Interviewer: The target is a SnoaL-like domain-containing protein from Actinomycetes: MRSTHLSRKAVATLVAAATVGAVAGFTPAATASAPSHGGATADARHTSPVTQERNKRVAVHVLKRLFEHGDLSAADRHIRPDYIQHNPNAADGTEALKDFVRFETARYPDLTYNVKRVLAQGNMVIVHGNVINEPGTRGVALVDMFRFDPKSGMIAEHWDILQDVPASTVNGNDMFGTVSHPRTNQPGPRWLTPFSQKVATKYFDTLLVDKNPDAVRYLAPEYYQHNPTIPNGSAGLREQFTSFFQQFPNLIVERKRVIAEGDMVAIHAHYRLSPEDRGQSVVDIFRVGRNGKIVEHWDVLQDVPATSANDNTMF

The starting minibinder is: MTLAELDELLIEAFDKTDDPEDKKRLARAIELLQTVRIEEGDNGTSPIAIAVREFAENVAREVLRKL

Modelled complex:
Amino acid sequence: MRSTHLSRKAVATLVAAATVGAVAGFTPAATASAPSHGGATADARHTSPVTQERNKRVAVHVLKRLFEHGDLSAADRHIRPDYIQHNPNAADGTEALKDFVRFETARYPDLTYNVKRVLAQGNMVIVHGNVINEPGTRGVALVDMFRFDPKSGMIAEHWDILQDVPASTVNGNDMFGTVSHPRTNQPGPRWLTPFSQKVATKYFDTLLVDKNPDAVRYLAPEYYQHNPTIPNGSAGLREQFTSFFQQFPNLIVERKRVIAEGDMVAIHAHYRLSPEDRGQSVVDIFRVGRNGKIVEHWDVLQDVPATSANDNTMF
Amino acid sequence: MTLAELDELLIEAFDKTDDPEDKKRLARAIELLQTVRIEEGDNGTSPIAIAVREFAENVAREVLRKL
């Protein structure tokens, strides 16, 4: 009874201890040297930008029809019956999804899914949003990631991460908006994607895979933060990450997938403070400025539970 | 028409046409709708939001009519 889990307490303690300083972030990034492989990545290399726009529309449409309106027929039209689920609270397949939607919409008949940004790359789509279960509440920050089957155009695989929106933040931003210029939640033009992806993944790998605080050189001084426990700005972060890596020398961060579009890069990763830690599922979203500096960061993070309703991981 | 009906119309038109120019027009309409949705919500009433929804509907119907 004295301690339930070292990993969970260590993560919570770190966040509390670091939130006063600029380090406050336990910020993620693995990119392994190796490309992440999620399902049908080989098929993804043939999905055109026009199909990626279509896939974004399907993803947003399905989320709103199911969860705002209880329209289960949207699942039949756009989701494979055998789709793979990575949310630990639901089984695979559309029959389990419909049961979950019936439960959620009965409990929360006025739920809104407020889309903040949508990125697509290959056959993957990520939706970053704020779900307000009951009007007047702060709700949940979440990401939904989808893999599309390029042959059928249907959703074949789904991941999510959910985090309660806290009452206050240390940075004065909400978890969702864009502060850097241009002030838009839309990703920039697709021709920026290779540049932005390279910068964000290099930052991520250098900082977290290599545990090298010199990676802070990739951040703009005005670096805008949307993690509620981390201040704006990059000043002091080198020293704070140095201290963090000394405290957690067995930190493991494994990049699972990247979804980049334009000037925005989403990285899904598994964070563990040690090999024994179940850790967290985390998505980091970075905005990369034209000068090659990272100017803004959002995240959503969720503890990996001990059990799951499916035979998949959160990854 | 509702936004939900417009979404299904656009997706249907996109999935049914083999014309790459029509696919590009539909993708452009979809992109503009997403921009308006993000900036104004689903029920935005600005002249731009209205014009974008009308443009998207017209493109989808024109593509489907040719099929």

Designer: All structures and outcomes here are computed, and none has experimental confirmation.

Interviewer: The binder's D7 forms a salt bridge with target R57 and a hydrogen bond with H61, while its A27 sits against target V50 and E53. How does D7Y/A27G affect recognition?

Designer: Predicted recognition suffers, and the binder shifts position. Y7 lies against target E53 and R57 without either polar bond, and G27 only grazes P49 and V50. Losing the charge pair probably matters, though glycine may also loosen the helix.

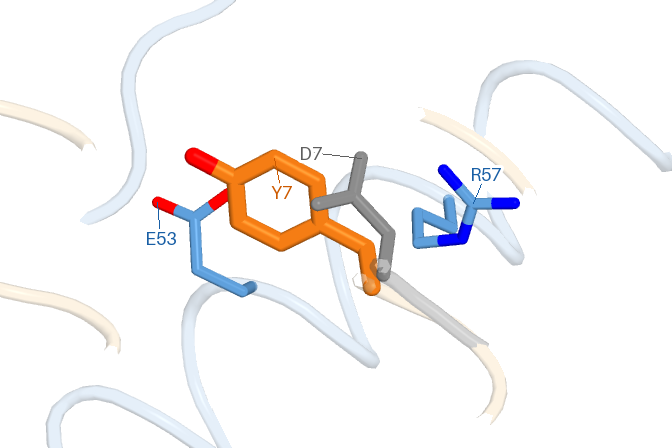
D7Y beside target E53 and R57, with the old binder laid onto the new pose, the old side chain gray, the new one orange and target residues blue. Dashes in these pictures mark polar contacts in a single prediction; the text follows the consensus of the predictions, so the two can differ.

Interviewer: Binder E8 hydrogen-bonds to target H61 and H78 and pairs with R77. Is E8K likely to hurt the interaction?

Designer: Yes, it likely hurts badly, and no reliable pose emerges. Lysine would bring a positive charge to an arginine and could not accept hydrogen bonds from the histidines.

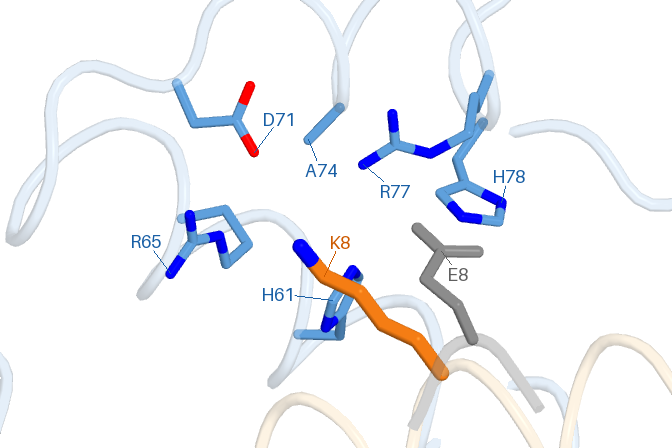
E8K laid onto the parent's pose, near target H61, R77 and H78.

Interviewer: Back at binder D7, which holds target R57 and H61, does D7N improve binding, or is it a liability?

Designer: It's a large predicted liability, leaving the binder's placement uncertain. Asparagine keeps aspartate's size and can still hydrogen-bond, so the negative charge facing R57 appears to be what counts.

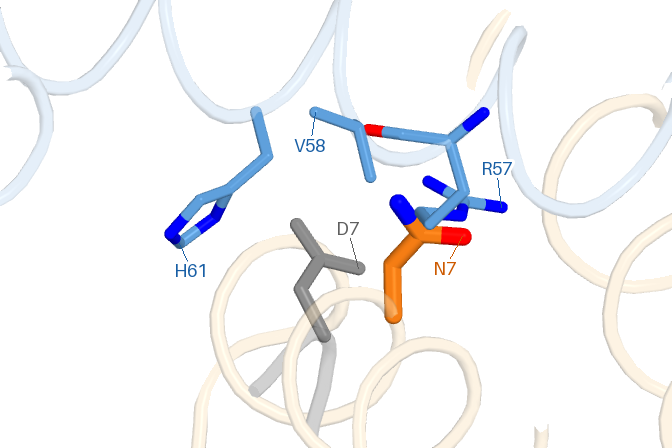
D7N laid onto the parent's pose, near target R57, V58 and H61.

Interviewer: Binder D15 makes a salt bridge with target R54. What does D15L do to recognition?

Designer: Predicted recognition falls sharply, with no dependable bound structure. Leucine cannot pair with arginine, which suggests that this third acid on the first helix is another anchor.

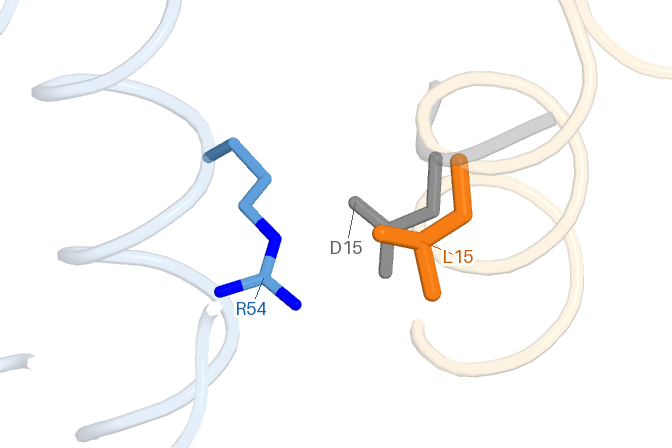
D15L laid onto the parent's pose, near target R54.

Interviewer: Binder I11 rests on target R57, V58 and H78. Binder R37 touches target V60 and K64, close to the like charge of R57. Would I11M/R37Y weaken the interaction?

Designer: Yes, it's expected to weaken it greatly, and the pose becomes doubtful. Flexible methionine may fit less snugly than branched isoleucine, or tyrosine may be too bulky. Either could be responsible.

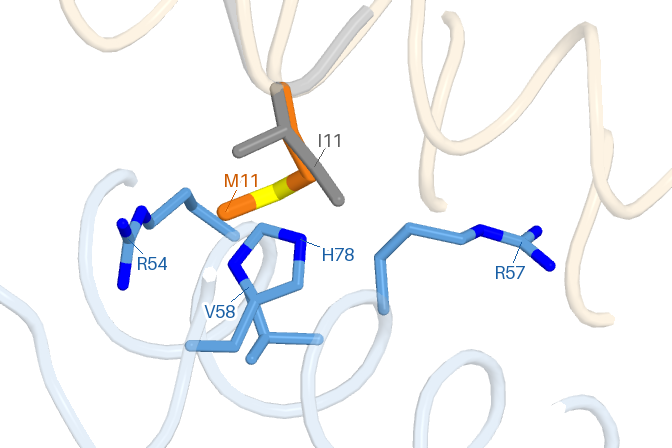
I11M laid onto the parent's pose, near target R54, R57, V58 and H78.

Interviewer: D7L/E8D changes the binder acids that pair with target R57 and R77. Is that a gain or a liability?

Designer: A severe predicted liability, without a trustworthy pose. Leucine removes the charge at position 7, which could be enough, judging by D7N. Aspartate at 8 may fall short of its partners, but this mutant can't establish that.

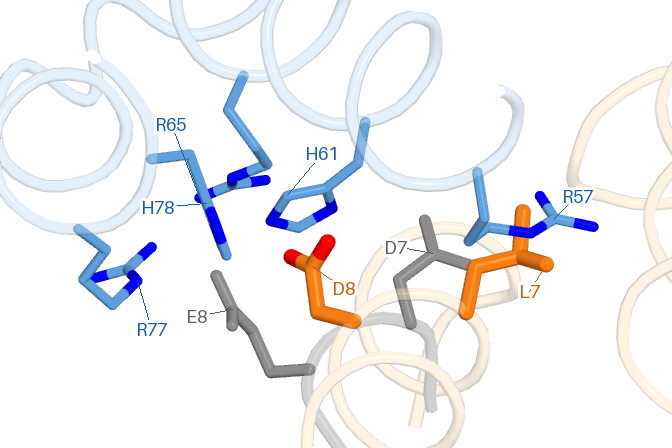
D7L/E8D laid onto the parent's pose, near target R57, H61, R77 and H78.

Interviewer: Binder Q34 only brushes target R57, V60, V115, V118 and Q186, and binder I48 has no lasting target contact. How does recognition respond to Q34T/I48E?

Designer: Predicted recognition improves, and this becomes the parent. T34 hydrogen-bonds to target R57, while E48 still makes no consistent contact. A short polar side chain may settle better than glutamine, though E48 could contribute indirectly.

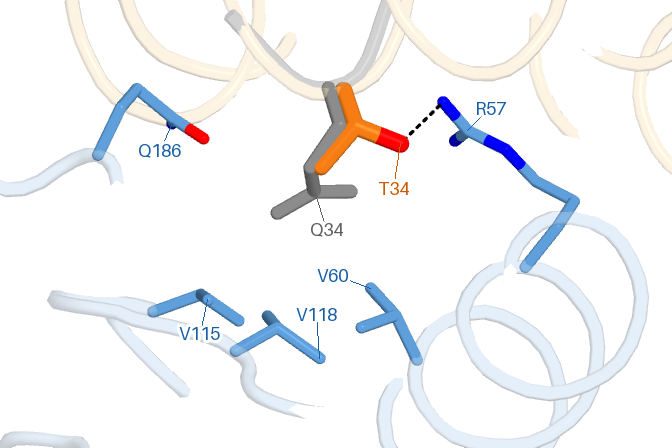
Q34T with target R57, V60, V115, V118 and Q186.

Interviewer: In this parent, binder I38 lies against target V115 and K116, and binder D15 is the partner of target R54. Is D15Y/I38V likely to hurt?

Designer: Yes, the predicted damage is heavy, and no convincing pose remains. Tyrosine, like leucine earlier, gives up the charge facing R54. That could explain the loss, so the effect of the smaller valine stays unknown.

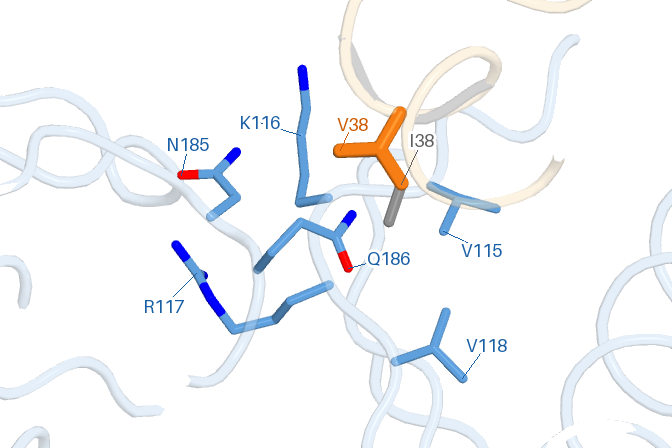
I38V laid onto the parent's pose, near target V115, K116, R117 and Q186.

Interviewer: Binder A27 touches target V50 and E53, and binder R37 sits by target V60, K64 and R57. Does A27V/R37Y help binding or hinder it?

Designer: It's predicted to hinder it greatly. V27 keeps alanine's neighbors and Y37 gains a hydrogen bond to target R57. However, binder D7 and I11 lose their packing against R57, and binder I30 loses target E53. The bulkier side chains may disturb the fit more than one bond can repay.

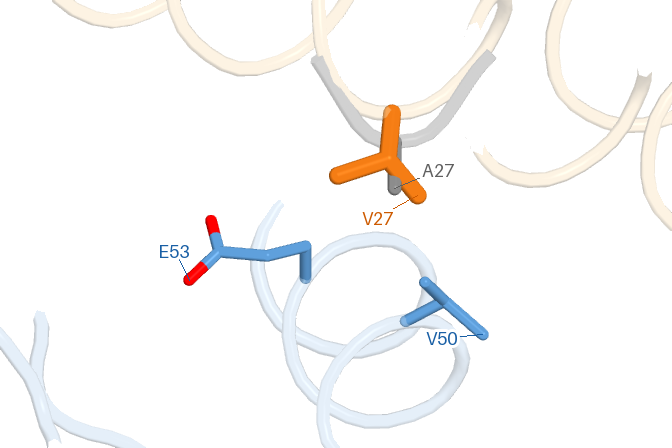
A27V with target V50 and E53.

Interviewer: Binder E40 has no regular contact with the target. What is the effect of E40F on recognition?

Designer: Recognition improves in the prediction, so E40F joins Q34T/I48E in the parent. F40 makes no stable contact either, but neighboring binder E39 gains hydrogen bonds to target T184 and the backbone of N185. The benefit seems indirect, and the contacts don't show how phenylalanine brings it about.

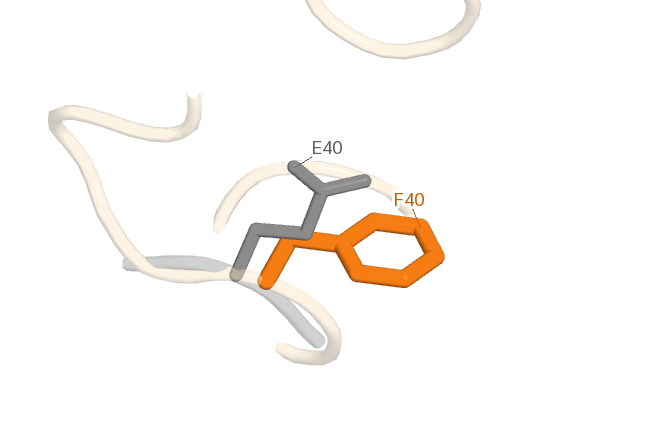
E40F, with no target residue close enough to be drawn.

Interviewer: On this updated parent, does D7L/E8D hurt, where the binder's acids face target R57, H61, R77 and H78?

Designer: Yes, it again likely hurts badly, with no credible pose. The gains elsewhere apparently can't compensate for altering this pair.

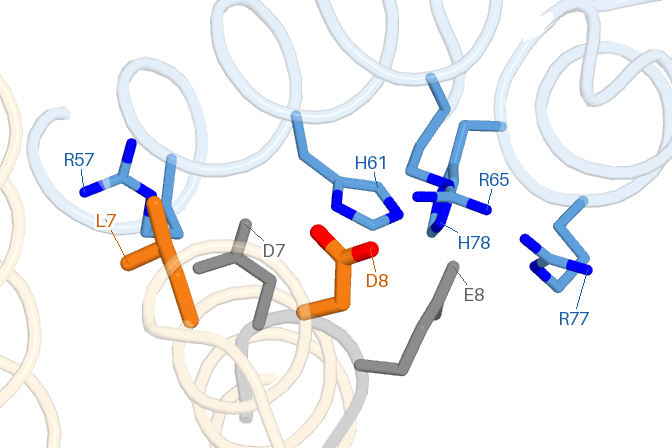
D7L/E8D laid onto the updated parent's pose, near target R57, H61, R77 and H78.

Interviewer: Binder A4 leans on target R65, and binder R37 is now just near the like-charged target R57. Is A4S/R37K an improvement or a liability?

Designer: A major predicted liability. S4 keeps the contact with R65 and adds a hydrogen bond, while K37 leaves a positive charge near R57. That repulsion was already present, so the contacts don't explain the drop.

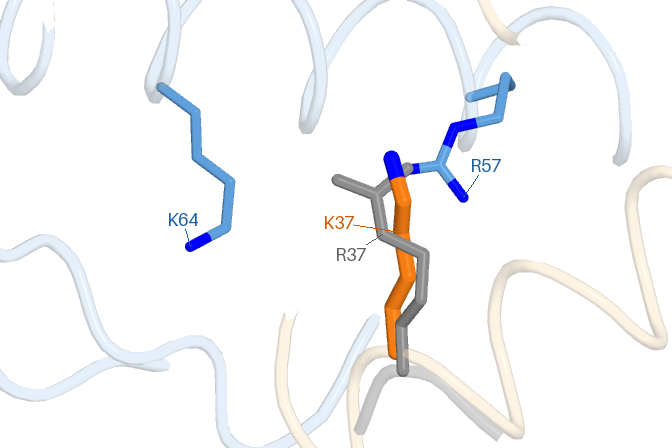
R37K with target R57 and K64.

Interviewer: What does A27V alone do to recognition, where the binder's alanine meets target V50 and E53?

Designer: Predicted recognition suffers greatly. Valine touches the same residues, but binder I30 loses target E53, T35 loses Q186, and E39 loses its bond to T184. The branched side chain may nudge the second helix out of place. It could also account for the earlier A27V/R37Y result.

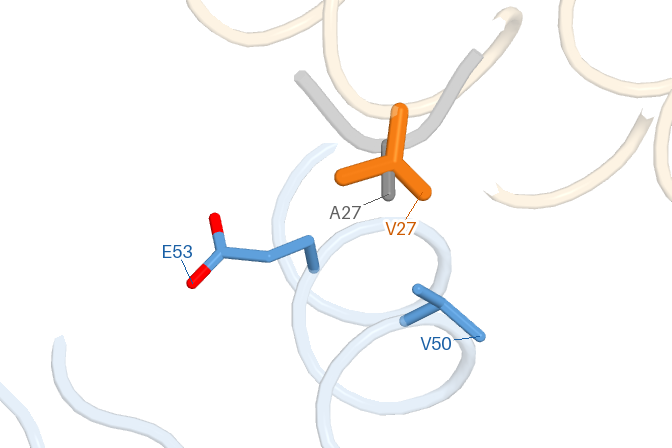
A27V on the updated parent, with target V50 and E53.

Interviewer: Binder I30 packs against target E53 and R57, and binder R37 is close to that same arginine. Is I30M/R37T likely to harm the interaction?

Designer: No, it should help, and it becomes the parent. M30 lies along target R54 and R57, T37 hydrogen-bonds to R57 and touches V115, and binder L33 gains contact with R57. Meanwhile, binder I11 loses its packing on R57, T34 its bond to R57, and E39 its bond to T184. Replacing repulsion with a compact hydrogen-bond partner plausibly helps, but methionine may share the credit.

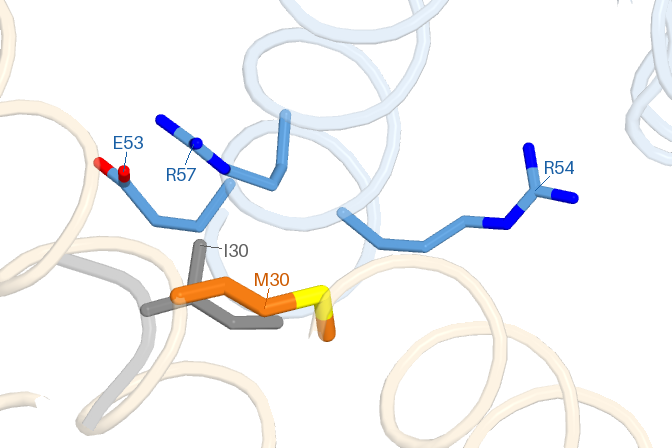
I30M with target E53, R54 and R57.

Interviewer: Which design is best overall?

Designer: The one carrying I30M/Q34T/R37T/E40F/I48E, which has a confidently modelled interface and is predicted to bind far better than the start: MTLAELDELLIEAFDKTDDPEDKKRLARAMELLTTVTIEFGDNGTSPEAIAVREFAENVAREVLRKL

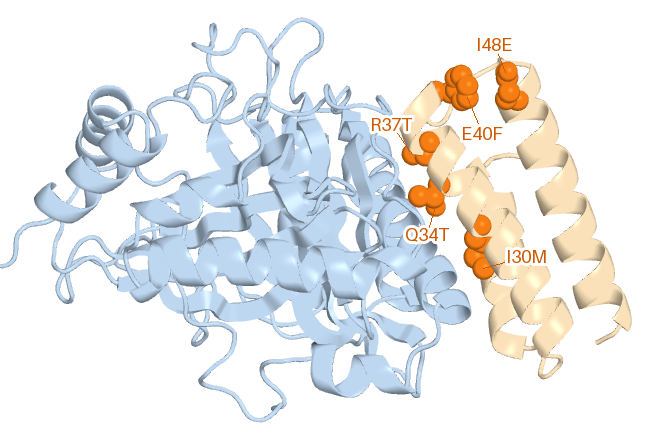
The whole final complex, with the target pale blue, the binder pale orange and the side chains that differ from the start as orange spheres.

Interviewer: What does this target want from a binder?

Designer: Above all, the predictions favor acids on the binder's first helix: D7 for target R57 and H61, E8 for R77 and both histidines, and D15 for R54. Around them, binder A4, I11 and F14 provide nonpolar packing, though none is tested alone.

On the second helix, they favor small alanine at 27 against target V50, methionine at 30 along the arginines, and compact threonines at 34 and 37, with I38 on the target's V115 to R117 strand. The evidence for methionine and the threonines comes only from paired mutations. Away from direct contact, F40 is favored, and E48 is carried along with T34.

The changes to avoid are neutralizing or reversing those acids and putting valine at 27. Tyrosine and lysine at 37 appear only in losing pairs, so they remain suspect. An added hydrogen bond is no guarantee of better predicted binding, particularly when the packing around it gives way.